Researcher: How can two helices cover a sheet of mostly greasy side chains, edged with polar ones, and still keep their own fold? That is the problem this site on a cupin domain-containing protein from Pseudomonadota poses for a minibinder.

The target is: MSEAINENQSEESKQEPEFNGKRAMSERGPFEINEAQAWKGPYPVGTFEGKKIVAESWDISKLVEDGNEEEVCEKVGEMLELAASGSSENKLLRQDEGFENGFRSTHVWFGPNFELFRHSHPAGDCMYLIMAGELTMGKRTLKAGSTVFVPNEMPYKFVAGPDGVEVVEFRSGGRIAGKPGMRLEENSLEAVQKLIDGYKANAHLWKAPPTFSDTGHIKPHLEN

The starting binder is: MSRFSRADKEIRELFLGLLLVAFEMSGKSSEEIMEKLREVVREWRRSRKTGSFSSRSVRRILR

Backbone model:
């Protein structure tokens, strides 16, 4: 799942670890534990606060005209709520929000036929590694083993294949100061409505992300 | 017992190589880290024909 969809989930799961009743500390902060199968999402329709997240953290200025910002935020919020019902993520590496510069990585699942809306990342670069399934960008179908480097501010979109797609996102840990994490690049509210319609048509396919054992990419402990 | 497919093994090796960059470059700027990730991808693609990609390849890039 892109960071933009889940950016406003709780960031404060970190705590100071305790061992034998004593607190342990590091300059790098507390432990960060991300258990296998602890996916965030998919979020059933009605459970993800899409409008609030869009209002608080997205750049939707491309769609905003004189006097219509509330209407744009409402429609984009509906789009995001539906998108959150077809995608999920599991963090692999710590987000470095308390440290200057760093690195983060997220395992993301997008369900069958999921269309990721056109967007860009003003705050930094990212790279995807496709782990399983496929996605289509324009006329290119990118299978497992493909990588995509997306420089900051580059608009992109894709459609997950008929069996969905799993990717690993790699991003810088820090953000460029004063830039939003997400800019919506769709060109019209009609385009946003088409995305909404597509999400509704595919939502019945979006149950749960596969487990690691289901993908075959983490098989050494199961086969050996 | 089944074995990993060649594609699965090669993808796993790339993923581990990218994680090695993250581990070895802690504290470097985002731009430096991302450029090294791209270098690792390029080396992995070159090495697929010979199957020679490994953590040694990544460490050489990081020097």
């Amino acid at each position: 799942m892109s960071e933009a969809i889940n950016e406003n989930q709780s960031e404060e799961s970190k705590q100071e670890p305790e061992f034998n009743g004593k607190r342990a500390m590091s300059e790098r902060g507390p432990f960060e534990i991300n258990e296998a199968q602890a996916w965030k999402g998919p979020y059933p329709v009605g459970t993800f606060e899409g409008k609030k997240i869009v209002a608080e953290s997205w750049d939707i200025s491309k769609l905003v005209e004189d006097g219509n910002e509330e209407e744009v935020c409402e429609k984009v919020g509906e789009m995001l709520e539906l998108a959150a019902s077809g995608s999920s993520e599991n963090k692999l590496l710590r987000q470095d929000e308390g440290f200057e510069n760093g690195f983060r990585s997220t395992h993301v699942w997008f369900g069958p036929n999921f269309e990721l809306f056109r967007h860009s990342h003003p705050a930094g670069d990212c790279m995807y590694l496709i782990m399983a399934g496929e996605l289509t960008m324009g006329k290119r179908t990118l299978k497992a083993g493909s990588t995509v480097f997306v420089p900051n501010e580059m608009p992109y979109k894709f459609v997950a294949g008929p069996d969905g797609v799993e990717v690993v996102e790699f991003r810088s840990g820090g953000r460029i100061a004063g830039k939003p994490g997400m800019r919506l690049e769709e060109n019209s509210l009609e385009a946003v409505q088409k995305l909404i319609d597509g999400y509704k048509a595919n939502a019945h396919l979006w149950k749960a992300p596969p487990t690691f054992s289901d993908t075959g990419h983490i098989k050494p402990h199961l086969e050996n | 017992m089944s074995r990993f497919s060649r594609a699965d093994k090669e993808i796993r090796e790339l993923f581990l190589g990218l994680l090695l960059v993250a581990f070895e470059m802690s504290g470097k700027s985002s731009e430096e880290i991302m450029e090294k990730l791209r270098e690792v991808v390029r080396e992995w693609r070159r090495s697929r024909k010979t199957g020679s990609f490994s953590s040694r390849s990544v460490r050489r890039i990081l020097r």

Modeller: The structures are computed, so every effect on binding is a prediction, not a measurement. The binder ends at residue 63; higher numbers belong to the target, and I flag any lower ones that do.

Researcher: With the starting design as the baseline, what does L14F/L37V do?

Modeller: It scores below the baseline. Leu14, in the first helix, rests on Leu129, and Leu37, in the second, touches Phe103, Met127 and Phe170. Both swaps keep the grease but change its shape, perhaps spoiling the fit. The variant has no reliable pose to inspect.

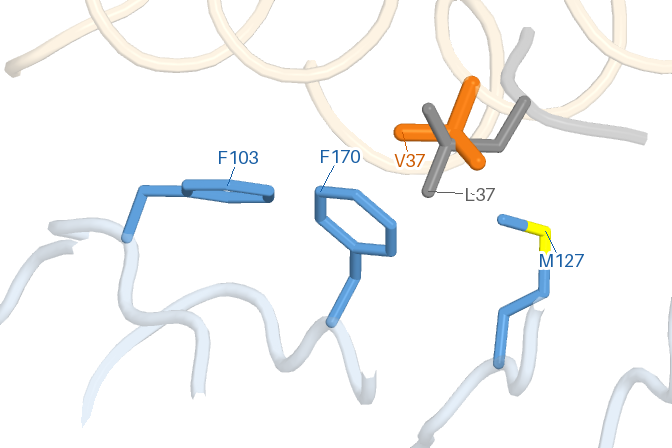
L37V near Phe103, Met127 and Phe170, with the old side chain gray, the new one orange and target residues blue. Only one of the repeated predictions is pictured each time, with dashes for its possible hydrogen bonds; only those that persist from model to model count as bonds in the text.

Researcher: And V41L/R45L, in the second helix?

Modeller: That pair also scores below. Val41 sits against Met127 and Thr147, while Arg45 only grazes Thr147. Leucine might crowd the first spot, but the variant's placement is too uncertain to tell.

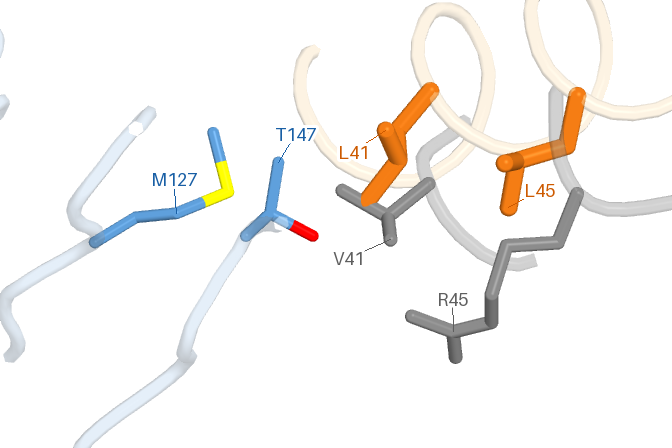
V41L/R45L beside Met127 and Thr147.

Researcher: What about I11P/L18G, in the first helix?

Modeller: It scores below, with no dependable pose. Ile11 covers Met131, Ala144 and Gly145, and Leu18 covers Met127 and Phe170. Proline and glycine shrink those surfaces, and both tend to destabilize helices.

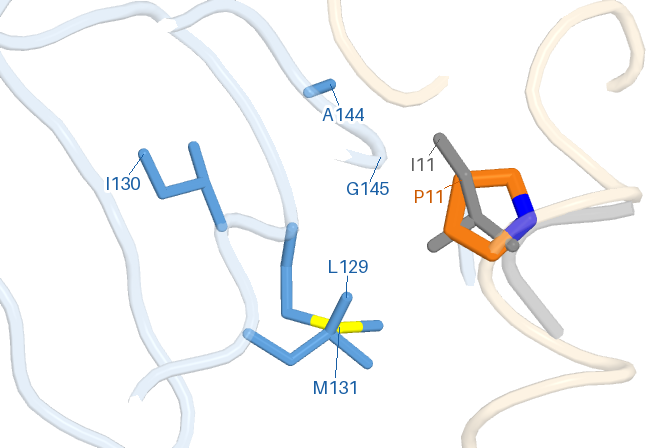
I11P, laid onto the earlier pose, near Met131, Ala144 and Gly145.

Researcher: How does L18Q fare alone?

Modeller: Below the baseline, again without a settled pose. Glutamine suits a helix, so the likelier trouble is a polar amide facing Met127 and Phe170, which offer it little hydrogen bonding.

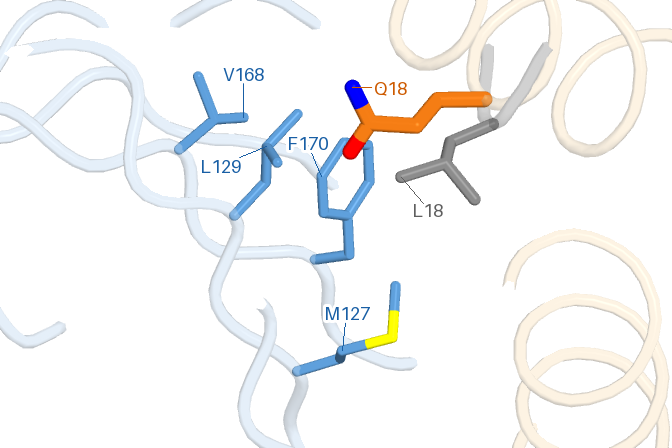
L18Q, laid onto the earlier pose, near Met127 and Phe170.

Researcher: And L18F/L37Q?

Modeller: This trial scores below too, and the binder's position is unresolved. Both leucines touch Met127 and Phe170. The ring could be too bulky or the amide too polar; the pair cannot separate these explanations.

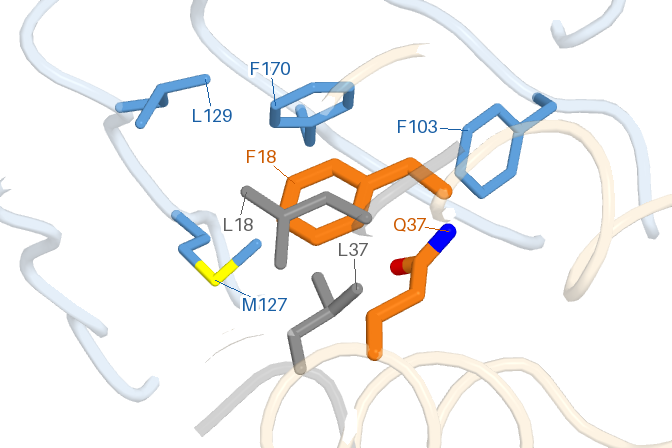
L18F/L37Q near Phe103, Met127 and Phe170.

Researcher: What happens with A7Y/R38F?

Modeller: It scores above and becomes the baseline. Ala7, in the opening loop, has no steady contact, whereas Tyr7 lies against Met131, Ala132 and Phe212 and hydrogen-bonds to Glu166. Phe38, in the second helix, keeps arginine's contact with Phe149 and adds Met127. As the pose shifts, Arg6 gains a salt bridge to Glu166 and Leu37 leaves Phe103. Either swap could be responsible.

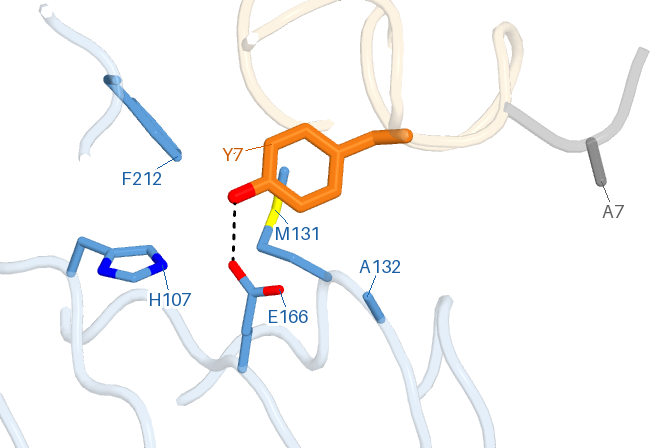
A7Y, with the old binder laid onto the new pose, near Met131, Ala132, Glu166 and Phe212.

Researcher: From there, F15L/W44L?

Modeller: The pair scores far below. Phe15, in the first helix, spans Leu92, Met131, Val168, Phe170 and Phe212, while Trp44, in the second, just brushes Gly145. Losing two rings might weaken the interface or the fold, but no trustworthy pose shows which.

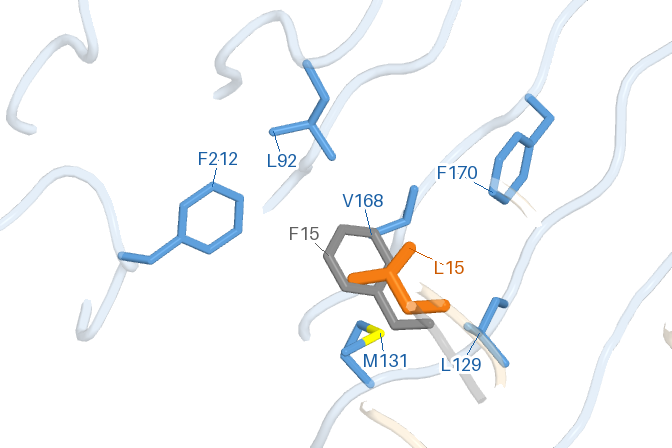
F15L among Leu92, Met131, Val168, Phe170 and Phe212.

Researcher: How about R6Y/L19K?

Modeller: Far below as well, with no clear pose. Tyrosine cannot reproduce Arg6's salt bridge to Glu166, and may lose its hydrogen bond to the Pro210 backbone. Lysine brings charge where Leu19, in the first helix, meets Leu93. Either could be costly.

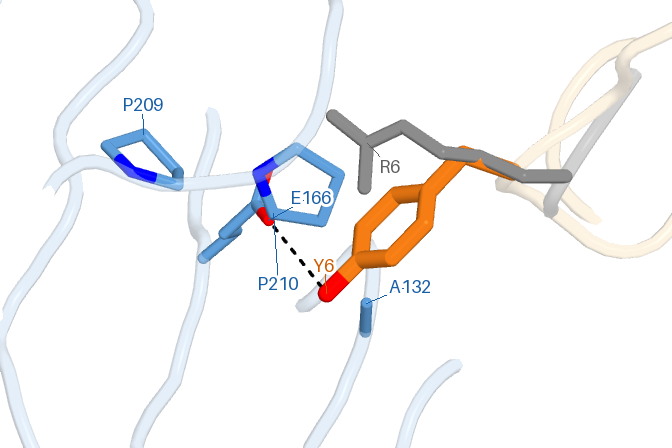
R6Y near Glu166 and Pro210.

Researcher: What does F23E do?

Modeller: This single swap scores above, so it joins the baseline. Phe23, in the first helix, has no lasting target contact; Glu23 leans on Leu93 and hydrogen-bonds to His221. A polar group plausibly suits this edge better. The pose also moves: Arg3 reaches Ile218, and Phe4 and Tyr7 reach His107, while Phe15 leaves Phe170 and Ser30 loses a hydrogen bond to Ser172.

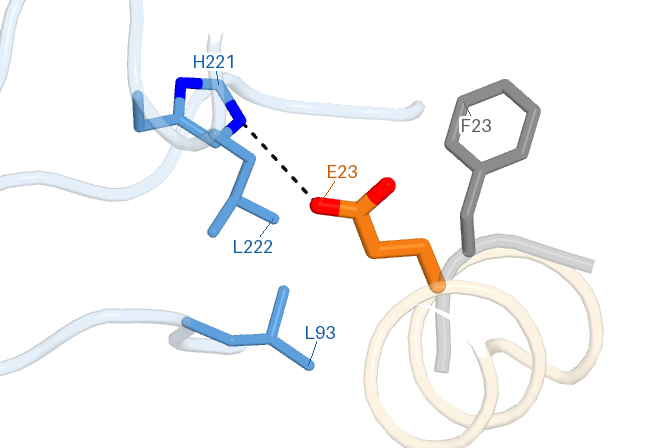
F23E, with the old binder laid onto the new pose, near Leu93 and His221.

Researcher: And S30D, in the second helix?

Modeller: It scores about level with the baseline and is not kept. Aspartate still touches Ser172 but lacks serine's hydrogen bonds to the backbone of Gly102 and Gly173, and Glu23's bond to His221 goes too. The contacts don't explain why so little changes.

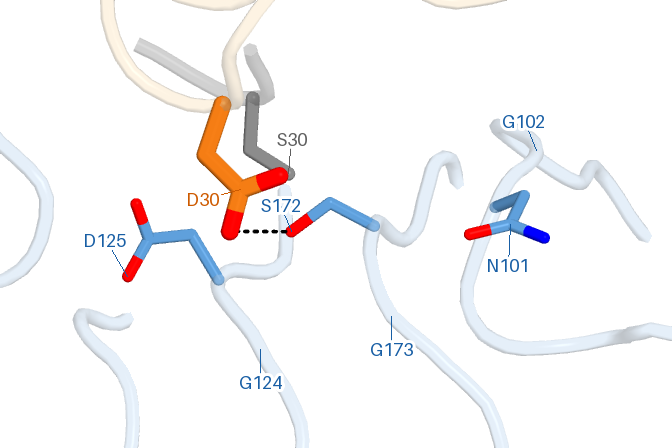
S30D near Gly102, Ser172 and Gly173.

Researcher: What of M1F/F38N?

Modeller: That trial scores far below. The terminal Met1 touches Glu223 and makes a backbone hydrogen bond with it; Phe1 holds nothing steadily. Phe38 contacts Met127, Phe149 and the target's Phe19, whereas the small, polar Asn38 only skims the first two. In the shifted pose Phe15 regains Phe170, but the opening loop loses its packing against His107 and Ile218. These losses may add up.

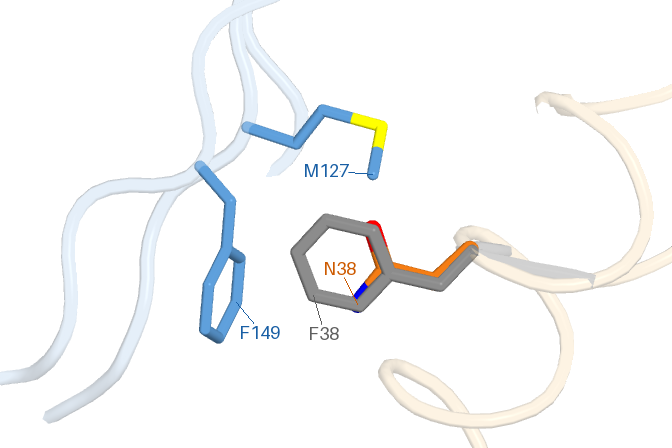
F38N, with the old binder laid onto the new pose, beside Met127 and Phe149.

Researcher: And L16P/R45Q?

Modeller: It also scores far below, yielding no credible pose. Leu16 rests on Leu222, while Arg45 has no consistent partner. Proline in the middle of the first helix is the natural suspect, though it is not tested alone.

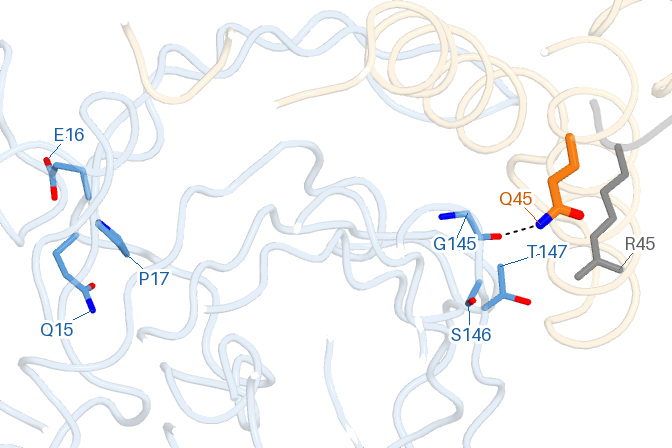
R45Q near Gly145, Ser146 and Thr147.

Researcher: What about S26M/S29Y, in the loop between the helices?

Modeller: Below the baseline. Met26 replaces serine's hydrogen bond to Gln95 with simple packing, and Tyr29 finds no regular partner where serine grazes Asn101. The pose shifts, costing the opening loop contacts with His107 and Ile218. Added bulk seems to buy little beside these polar residues.

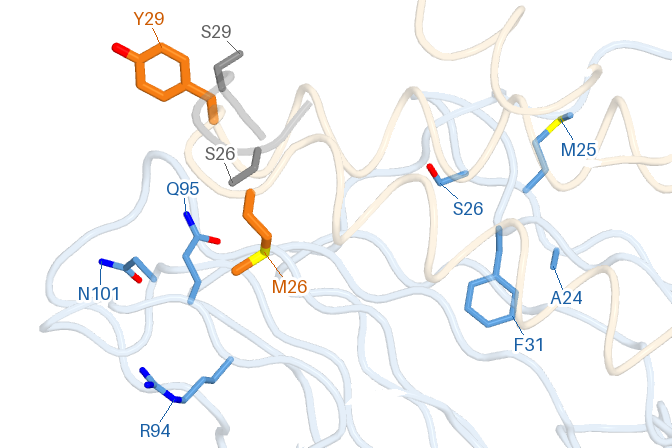
S26M/S29Y near Gln95 and Asn101.

Researcher: And S26P alone?

Modeller: Proline scores below too. It scarcely reaches Gln95, and as the binder moves, Arg6 gains a hydrogen bond to Thr211 while Glu23 loses His221. Both replacements at 26 lack serine's hydroxyl, suggesting that its bond to Gln95 helps in this baseline.

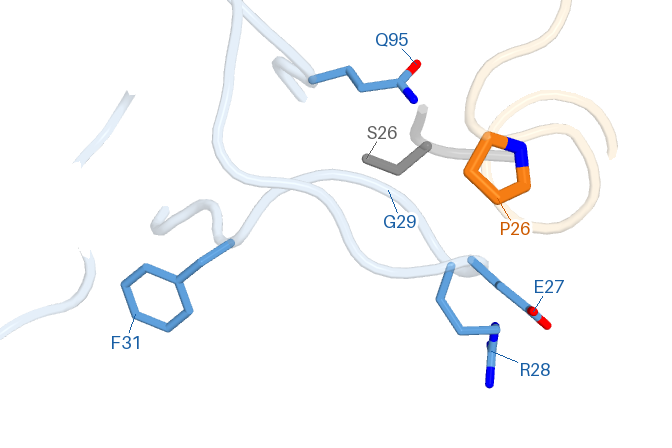
S26P beside Gln95.

Researcher: What does F15L/F38R do?

Modeller: It scores above and becomes the baseline. Leu15 keeps Met131 and Val168, trading Leu92 and Leu222 for Leu129. Arg38, the starting residue restored, touches only Phe149. In the new pose Ile11 gains Leu129, Leu19 gains Leu92 and Trp44 settles on Gly145, while Leu18 leaves Leu129 and Glu23 loses its bond to His221. The smaller Leu15 may let the helix reseat, though neither swap is isolated. Its earlier poor showing came with W44L and a different baseline.

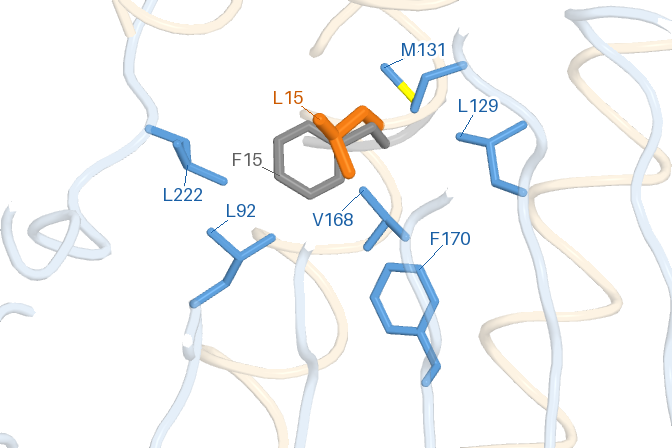
F15L among Leu92, Leu129, Met131, Val168 and Leu222.

Researcher: Which design comes out best overall?

Modeller: That one. It carries A7Y/F15L/F23E, scores far above the start and has a confidently predicted interface.

Its sequence is: MSRFSRYDKEIRELLLGLLLVAEEMSGKSSEEIMEKLREVVREWRRSRKTGSFSSRSVRRILR

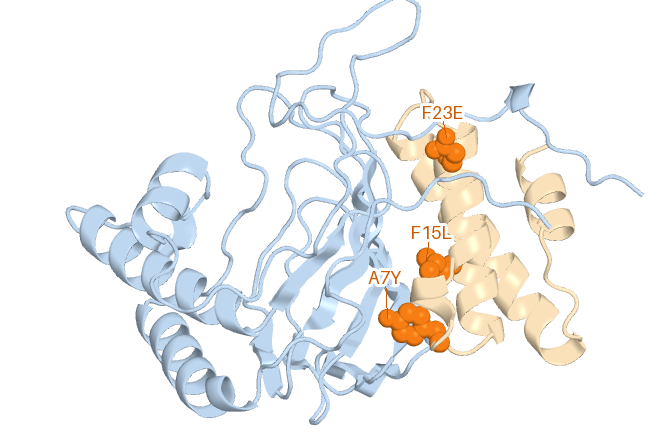
The final complex, with the target pale blue, the binder pale orange and side chains that differ from the start as orange spheres.

Researcher: So what does this target want from a binder?

Modeller: The predictions favor a nonpolar core. Ile11, Leu14 and Leu15 cover the patch around Leu129 and Met131; Leu18, Leu19, Met34, Leu37 and Val41 together cover Leu92, Phe103, Met127, Phe149 and Phe170. Rings are not required at 15 or 38.

At the rim, they favor Phe4 against His107 and Ile218, Arg6 pairing with Glu166, and Tyr7 offering a ring for packing plus hydrogen bonds to His107 and Glu166. Glutamate is preferred to phenylalanine at 23, even though its His221 bond does not persist, and serine suits 26. Avoid a polar amide at 18 and proline at 26. On the weaker evidence of paired swaps, also avoid helix breakers in the first helix and polar groups at 19 or 37.